Student: The target is a thioesterase domain-containing protein from Lachnospiraceae, possibly one domain of it: MDFEKLKSFRNINNNFAKLLGIELTELSKGYAKAQMTIKKEFLNPIGSLHGGCLYTIADIAGGAAACSYGIHVTTIDGGFHYLRAGINTERLYATATEIKKGKRISVYNISVTDQDNMELAVGIFSFMSLGKPIEI

The starting minibinder, our first reference, is: SQRPEVKALAARWERGPSGRISVRLLKALAMALDDGELSDPDVRAIAERMAREDPDPQIRQFVRELLKDVDES

Folding the sequences together gives this model.
């Protein structure tokens, strides 16, 4: 798998990620990193970062890591724990690392950090193979 | 071994499929495939029933793909 080509393909073609400004920055077998810059529109009424942003960047990083094996995947389960409120958060980083790669199921540990490397959330996501080769 | 978990989840699934129970059973069956246990007759029978009878067509399709992987190995 050409990981630079796959990373570019996913950054170009994931419209929801593009709407939120989420970008894959690293991609290799069973590993991905994504980042985003926080906009005012992402804040709760009390000024903290919306938890949906944290979940979404985690899912995108996990999905990229899961599809690094060359087969399309879909998220089937995502457990997530919000550890800190995103107060004065300027950037998010999500890092996906492989726990398990099965024939159809794969499982990823996801860590979401801010610009100061403070862990804001952690999760474990499961992905199911769709059986379709990624054609790029 | 995934057999005890598959059997326990199957019993719950048979009493009433729901999205949560169906996803848990699907995951247990997928892990059973990885452990070589999906070909066991009791586990396979559960997967075959789920492939026919789960109310969610996407779940049914995922289980059919697990069974295909067993038959092709």
């Amino acid at each position: 798998m050409d990981f630079e080509k796959l990373k570019s393909f996913r950054n170009i073609n994931n419209n929801f990620a593009k709407l939120l400004g989420i970008e894959l920055t690293e991609l290799s077998k069973g590993y991905a990193k994504a980042q985003m810059t926080i906009k005012k529109e992402f804040l709760n009424p009390i000024g903290s970062l919306h938890g949906g942003c944290l979940y979404t960047i985690a899912d995108i990083a996990g999905g990229a890591a899961a599809c690094s094996y060359g087969i399309h995947v879909t998220t089937i389960d995502g457990g997530f724990h919000y550890l800190r409120a995103g107060i004065n958060t300027e950037r998010l980083y999500a890092t996906a690392t492989e726990i398990k790669k099965g024939k159809r199921i794969s499982v990823y540990n996801i860590s979401v950090t801010d610009q100061d490397n403070m862990e804001l959330a952690v999760g474990i996501f499961s992905f199911m193979s769709l059986g379709k080769p990624i054609e790029i | 071994s995934q057999r005890p978990e598959v059997k326990a989840l199957a019993a719950r699934w048979e009493r009433g499929p729901s999205g949560r129970i169906s996803v848990r059973l699907l995951k247990a069956l997928a892990m059973a495939l990885d452990d070589g246990e999906l070909s066991d007759p009791d586990v396979r029978a559960i997967a075959e029933r789920m492939a026919r009878e789960d109310p969610d067509p996407q779940i049914r399709q995922f289980v059919r793909e697990l069974l295909k992987d067993v038959d092709e190995s």

Where do they meet?

Tutor: Binder helices 2 and 4 lie against target strands carrying Ile76, Asp77, Lys100, Ile105, Ser126 and Met128, and loop residues Gly102, Lys103, Arg104 and Leu130. All structures and binding changes here are computed, not measured.

Student: What is expected of the binder mutant Leu26→Met/Phe62→Leu/Leu66→Ile?

Tutor: Leu26 touches the target's Met128, Phe62 its Met128 and Leu130, and Leu66 its Arg104. Binding is likely greatly impaired, and no reliable pose emerges. All three stay hydrophobic, so shape may matter.

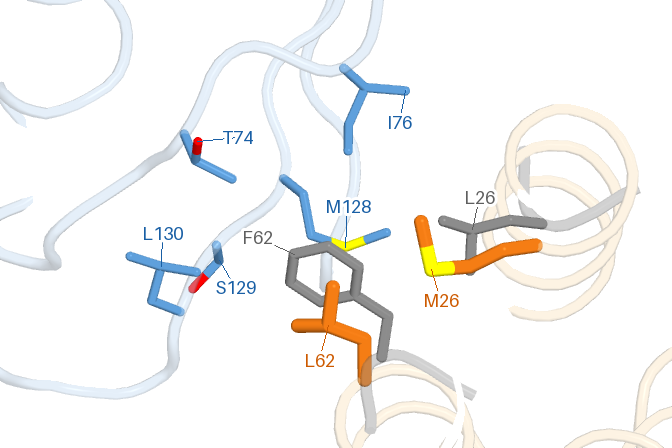
Phe62→Leu/Leu26→Met near Ile76, Met128 and Leu130, with old side chains gray, new ones orange and target residues blue. Here and below, any dashes link polar atoms that lie close in one sampled model; the text follows the consensus of the predictions, so the two can differ.

Student: How does Lys27→Leu/Leu66→Lys affect binding?

Tutor: Binder Lys27 forms a salt bridge with target Asp77, hydrogen-bonds to Ser126 and touches Ile76 and Ile105; Leu66 meets Arg104. Predicted strength falls sharply, leaving the pose uncertain. Leucine cannot make those polar bonds, and Lys66 might repel Arg104.

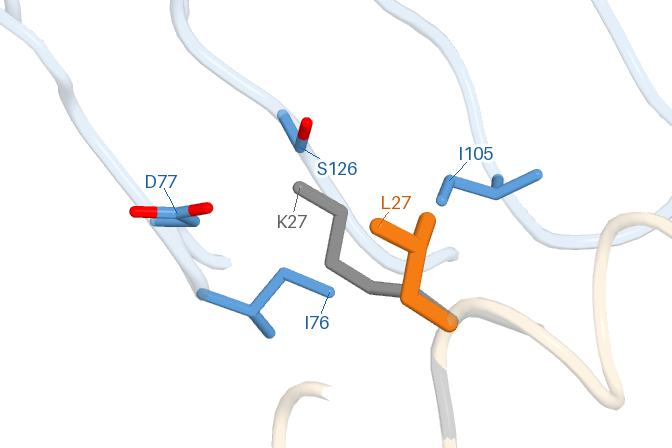
Lys27→Leu, overlaid on the reference pose, near Asp77 and Ser126.

Student: Is Met31→Trp/Glu65→Met better, worse or tied?

Tutor: Met31 rests on the target's Lys100 and Ile105, while Glu65 pairs with Arg104. The prediction is better, making this the reference. Trp31 additionally reaches Val107, and Met65 lies against Arg104 and Met128. Added nonpolar contact may outweigh losing the salt bridges from Glu65 to Arg104 and binder Asp34 to Lys100.

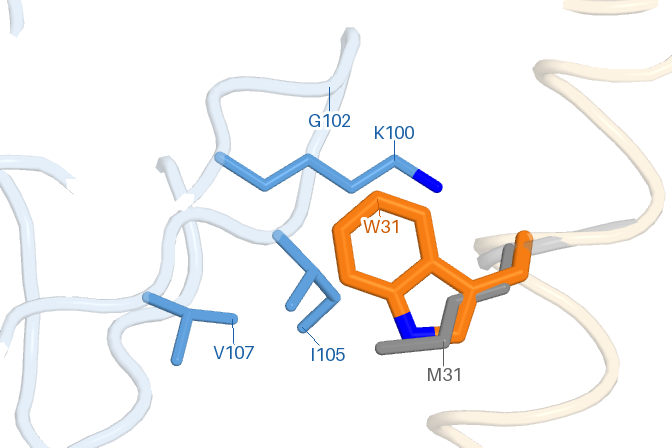
Met31→Trp near Lys100, Ile105 and Val107.

Student: Is Val23→Asn/Trp31→Gln/Asp34→Arg/Phe62→Tyr an improvement or a regression?

Tutor: Val23 touches target Asp77, and Asp34 hydrogen-bonds to target Lys103's backbone; Trp31 and Phe62 cover nonpolar surface. It is a large predicted regression, without a dependable pose. Added polarity may spoil the packing, and Arg34 would face a positively charged loop.

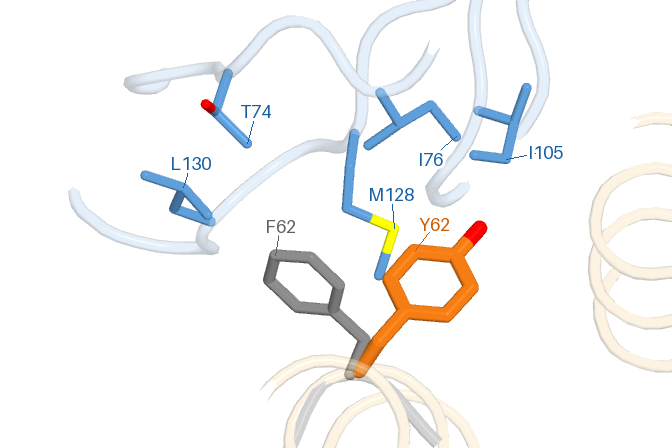
Phe62→Tyr, overlaid on the reference pose, near Met128 and Leu130.

Student: What is the outlook for Glu5→Arg/Lys27→Leu/Phe62→Trp?

Tutor: Glu5 has no steady target contact, Lys27 holds Asp77 and Ser126, and Phe62 touches Met128 and Leu130. Binding is likely much weaker. Leu27 meets only Ile105, Trp62 sits on Ile76 and Met128, and Trp31 loses Ile105. The missing polar bonds are a plausible cause.

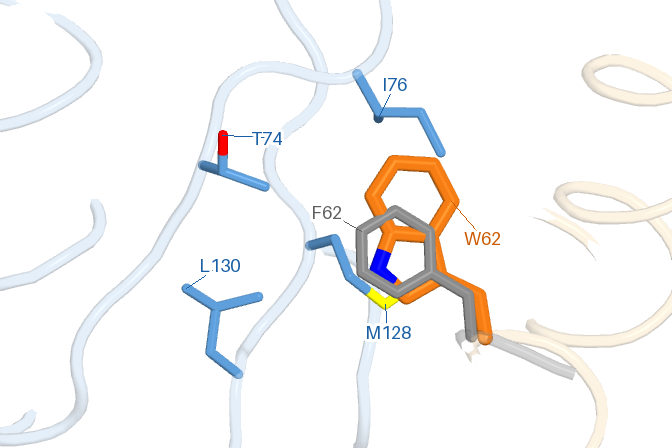
Phe62→Trp near Ile76, Met128 and Leu130.

Student: What impact does Trp13→Phe/Lys27→Leu have?

Tutor: Trp13 makes no lasting target contact, while Lys27 bonds to Asp77 and Ser126. Modelled strength decreases. Leu27 nestles against Ile76 and Ile105, but that apparently cannot replace the polar bonds. Phe13 could also affect the binder's fold.

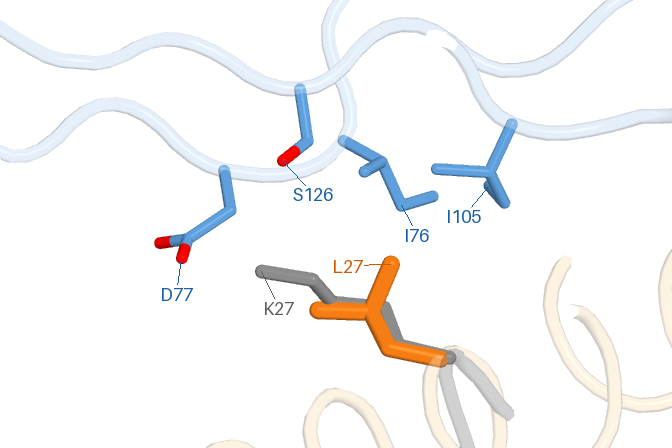
Lys27→Leu near Ile76, Asp77, Ile105 and Ser126.

Student: How would you tag Ala30→Val/Leu33→Ile/Asp34→Glu/Met65→Gly?

Tutor: Ala30 touches target Ile105, Leu33 meets Lys103, Asp34 binds that lysine's backbone, and Met65 lies on Arg104 and Met128. It is predicted far worse, with no trustworthy pose. Valine may crowd Ile105, glutamate may overreach, and glycine removes packing altogether.

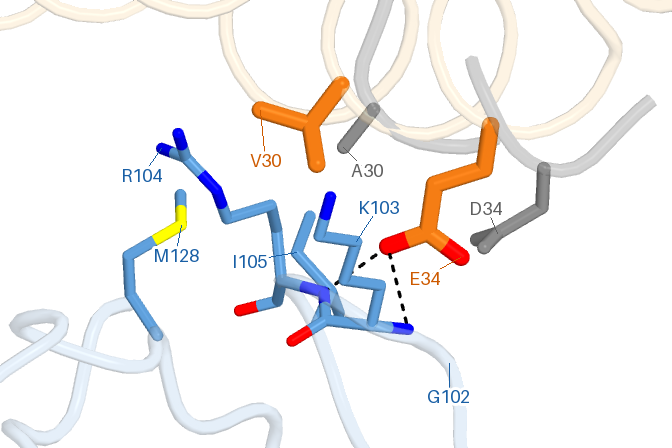
Asp34→Glu/Ala30→Val near Gly102, Lys103 and Ile105.

Student: Does Lys27→Gly/Asp34→Ser/Leu66→Phe/Asp69→Gly advance things or set them back?

Tutor: Lys27 pairs with Asp77, Asp34 binds Lys103's backbone, Leu66 touches target Arg104, and Asp69 forms a salt bridge with it. Expect a major setback; the placement becomes uncertain. Stripping several charged anchors probably hurts, and glycines can loosen helices.

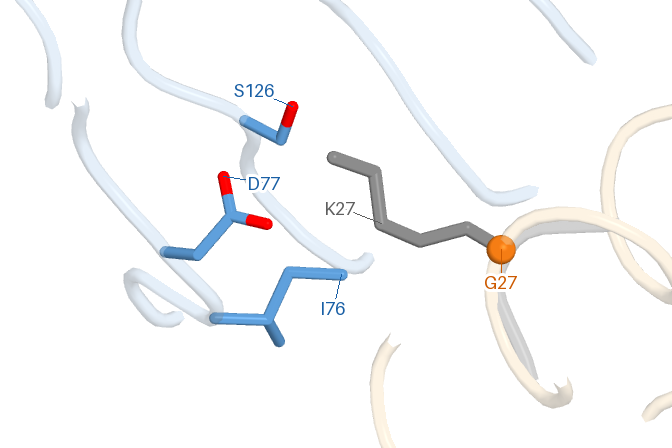
Lys27→Gly, overlaid on the reference pose, near Asp77 and Ser126.

Student: What should we expect from Leu66→Ile/Asp69→Ser?

Tutor: Both engage the target's Arg104, by packing and charge respectively. Binding is likely severely impaired. Ile66 still touches Arg104, and Ser69 hydrogen-bonds to it, but the salt bridge is gone. That loss, or isoleucine's poorer fit in a helix, could be responsible.

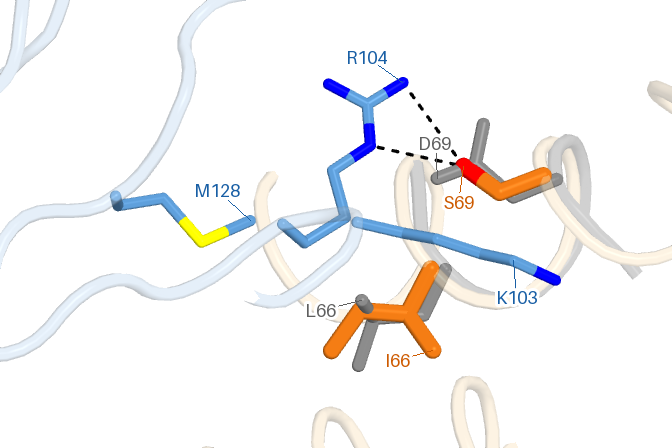
Leu66→Ile/Asp69→Ser near Lys103 and Arg104.

Student: What does Gly19→Pro/Ala30→Gly/Phe62→Trp/Val70→Ala do to binding?

Tutor: Gly19 and Val70 lack steady target contacts; Ala30 touches Ile105, and Phe62 meets Met128 and Leu130. Predicted strength increases, and this becomes the reference. Gly30 only grazes Ile105, while Trp62 spans Thr74, Ile76 and Met128. Binder Val23, Leu26 and Met65 pick up Ile76, Met128 and Leu130 respectively. The broader ring may help, though Trp62 also appeared in a much weaker prediction, one lacking Lys27.

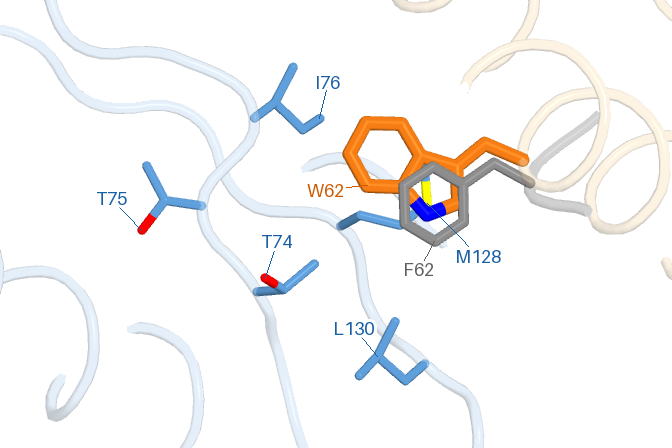
Phe62→Trp near Thr74, Ile76 and Met128.

Student: Better, worse or a tie for Lys27→Val/Trp31→Gln?

Tutor: Lys27 binds Asp77 and Ser126, and Trp31 covers Lys100, Ile105 and Val107. The computed result is much worse. Val27 merely brushes Ile76, Ile105 and Ser126, and Gln31 hardly reaches Lys100. Helix 2 seems to lose both polar and hydrophobic grip, although Asp34 regains its Lys100 salt bridge.

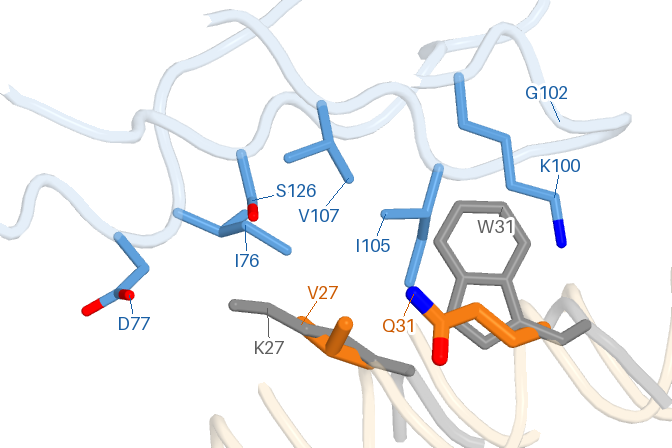
Lys27→Val/Trp31→Gln near Asp77, Lys100, Ile105 and Ser126.

Student: Is Trp31→Phe/Trp62→Asn a gain or a loss?

Tutor: Trp31 lies over Lys100, Ile105 and Val107, and Trp62 over Thr74, Ile76 and Met128. It is a predicted loss. Phe31 keeps the same partners, whereas Asn62 retains only Met128. That points toward position 62, where a small polar side chain probably covers too little.

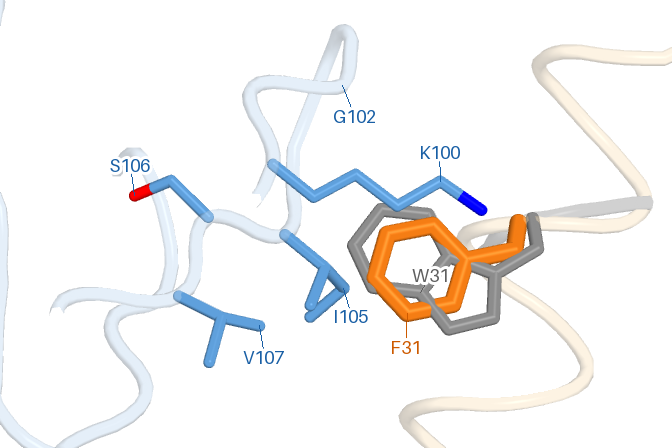
Trp31→Phe near Lys100, Ile105 and Val107.

Student: How is Arg12→Glu/Trp13→His/Lys27→Leu expected to fare?

Tutor: Of these, only Lys27 steadily contacts the target, at Asp77 and Ser126. Binding is likely impaired. Leu27 touches just Ile105, again suggesting that the polar bonds matter, though the helix 1 mutations may contribute.

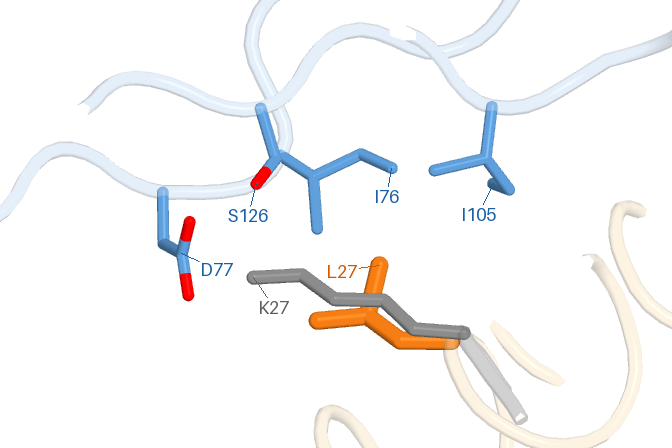
Lys27→Leu near Asp77, Ile105 and Ser126.

Student: What is the effect of Ser18→Thr/Arg20→Gln/Asp56→Ser?

Tutor: Ser18 and Asp56 sit in loops and Arg20 in helix 2, none steadily touching the target. Computed binding strength rises, so this is now the reference. The replacements make no lasting contact either, leaving the gain unexplained by the interface.

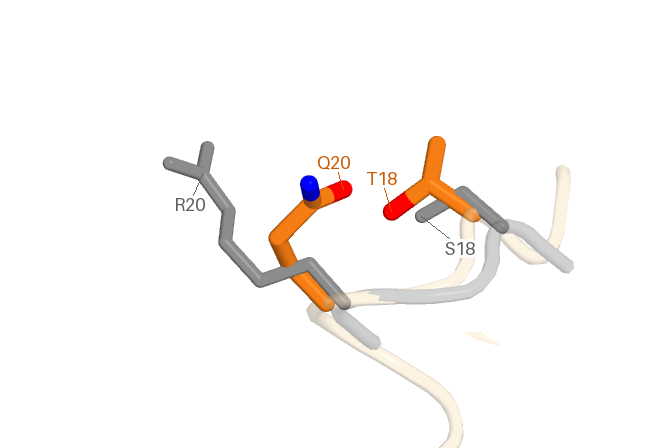
Ser18→Thr/Arg20→Gln, with no target residue close enough to draw.

Student: Which label fits Ile21→Val/Ser39→Lys?

Tutor: Ile21, in helix 2, and Ser39, in a loop, have no steady target partners. The prediction is roughly a tie, so the reference stays. Neither replacement engages the target, which probably explains the indifference.

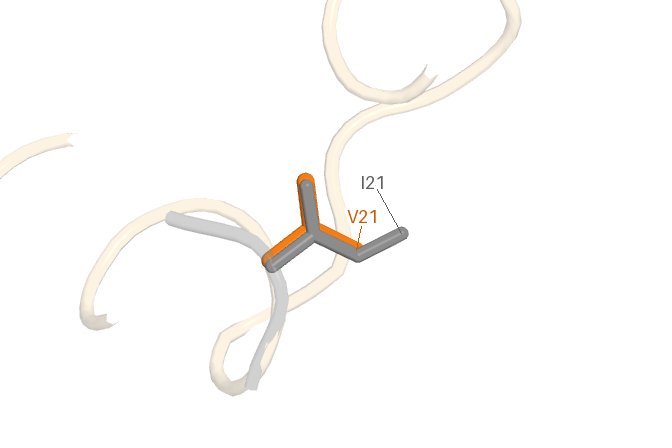
Ile21→Val, with no target residue close enough to draw.

Student: Is Leu26→Gln/Leu66→Asn a step forward or back?

Tutor: Leu26 rests on target Ile76 and Met128, and Leu66 against Arg104. It is a large predicted step back, with no convincing pose. Polar amides presumably substitute poorly for leucines at the interface and might also weaken the binder's own packing.

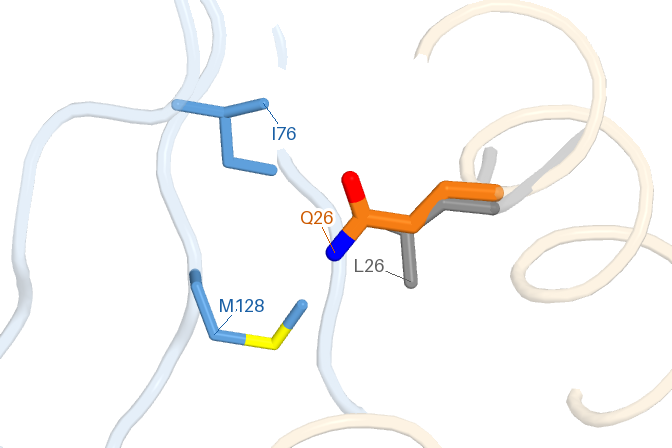
Leu26→Gln, overlaid on the reference pose, near Ile76 and Met128.

Student: What is predicted for Val23→Leu/Asp34→Glu/Trp62→Ile/Met65→Tyr?

Tutor: Val23 touches Ile76, Asp34 binds Lys103's backbone, Trp62 covers Thr74, Ile76 and Met128, and Met65 meets Arg104 and Leu130. Binding is likely far weaker, and the pose is unresolved. Losing the ring or lengthening the aspartate could explain it, but the mutations cannot be separated.

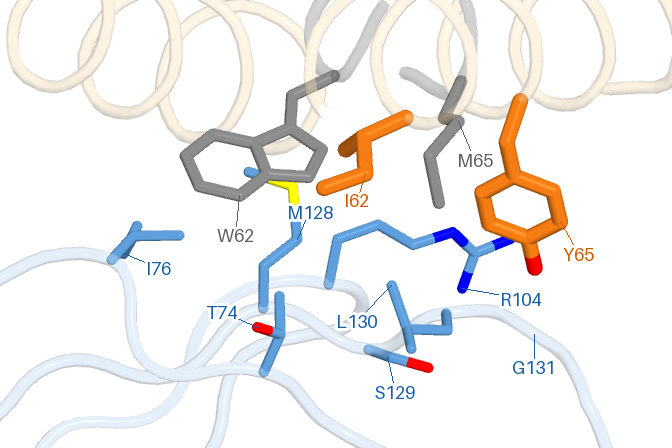
Trp62→Ile/Met65→Tyr near Thr74, Ile76, Arg104, Met128 and Leu130.

Student: Which design comes out best overall?

Tutor: The one carrying Ser18→Thr/Gly19→Pro/Arg20→Gln/Ala30→Gly/Met31→Trp/Asp56→Ser/Phe62→Trp/Glu65→Met/Val70→Ala. It is predicted to bind far better than the start, with a confidently modelled interface: SQRPEVKALAARWERGPTPQISVRLLKALGWALDDGELSDPDVRAIAERMAREDPSPQIRQWVRMLLKDADES

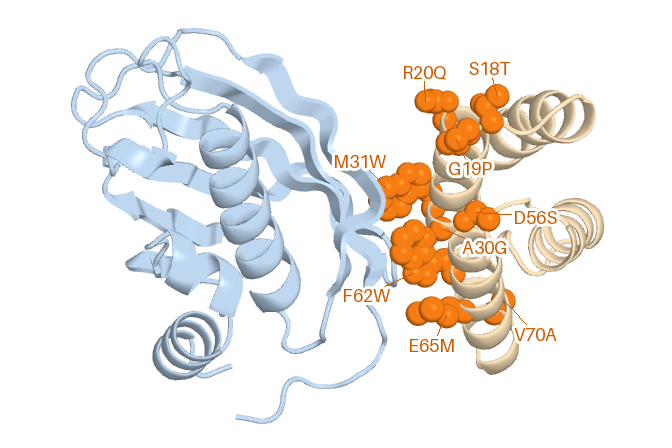
The final complex, target pale blue and binder pale orange, with side chains that differ from the start as orange spheres.

Student: So what does this target want from a binder?

Tutor: The predictions favor broad hydrophobic contact flanked by polar anchors. Binder Trp31 covers the target's Lys100, Ile105 and Val107, and Trp62 covers Thr74, Ile76 and Met128. Val23 and Leu26 add nonpolar packing around Ile76, and Met65 and Leu66 around Arg104. The anchors are Lys27 for Asp77 and Ser126, Asp34 for Lys103's backbone, and Asp69 for Arg104.

They disfavor replacing Lys27, putting polar residues at 26, 31 or 66, losing the aromatic ring at 62, enlarging position 30, and altering Asp34 or Asp69. Every mutant combined several mutations, so each preference is an inference; the one for Lys27 has the most repeated support.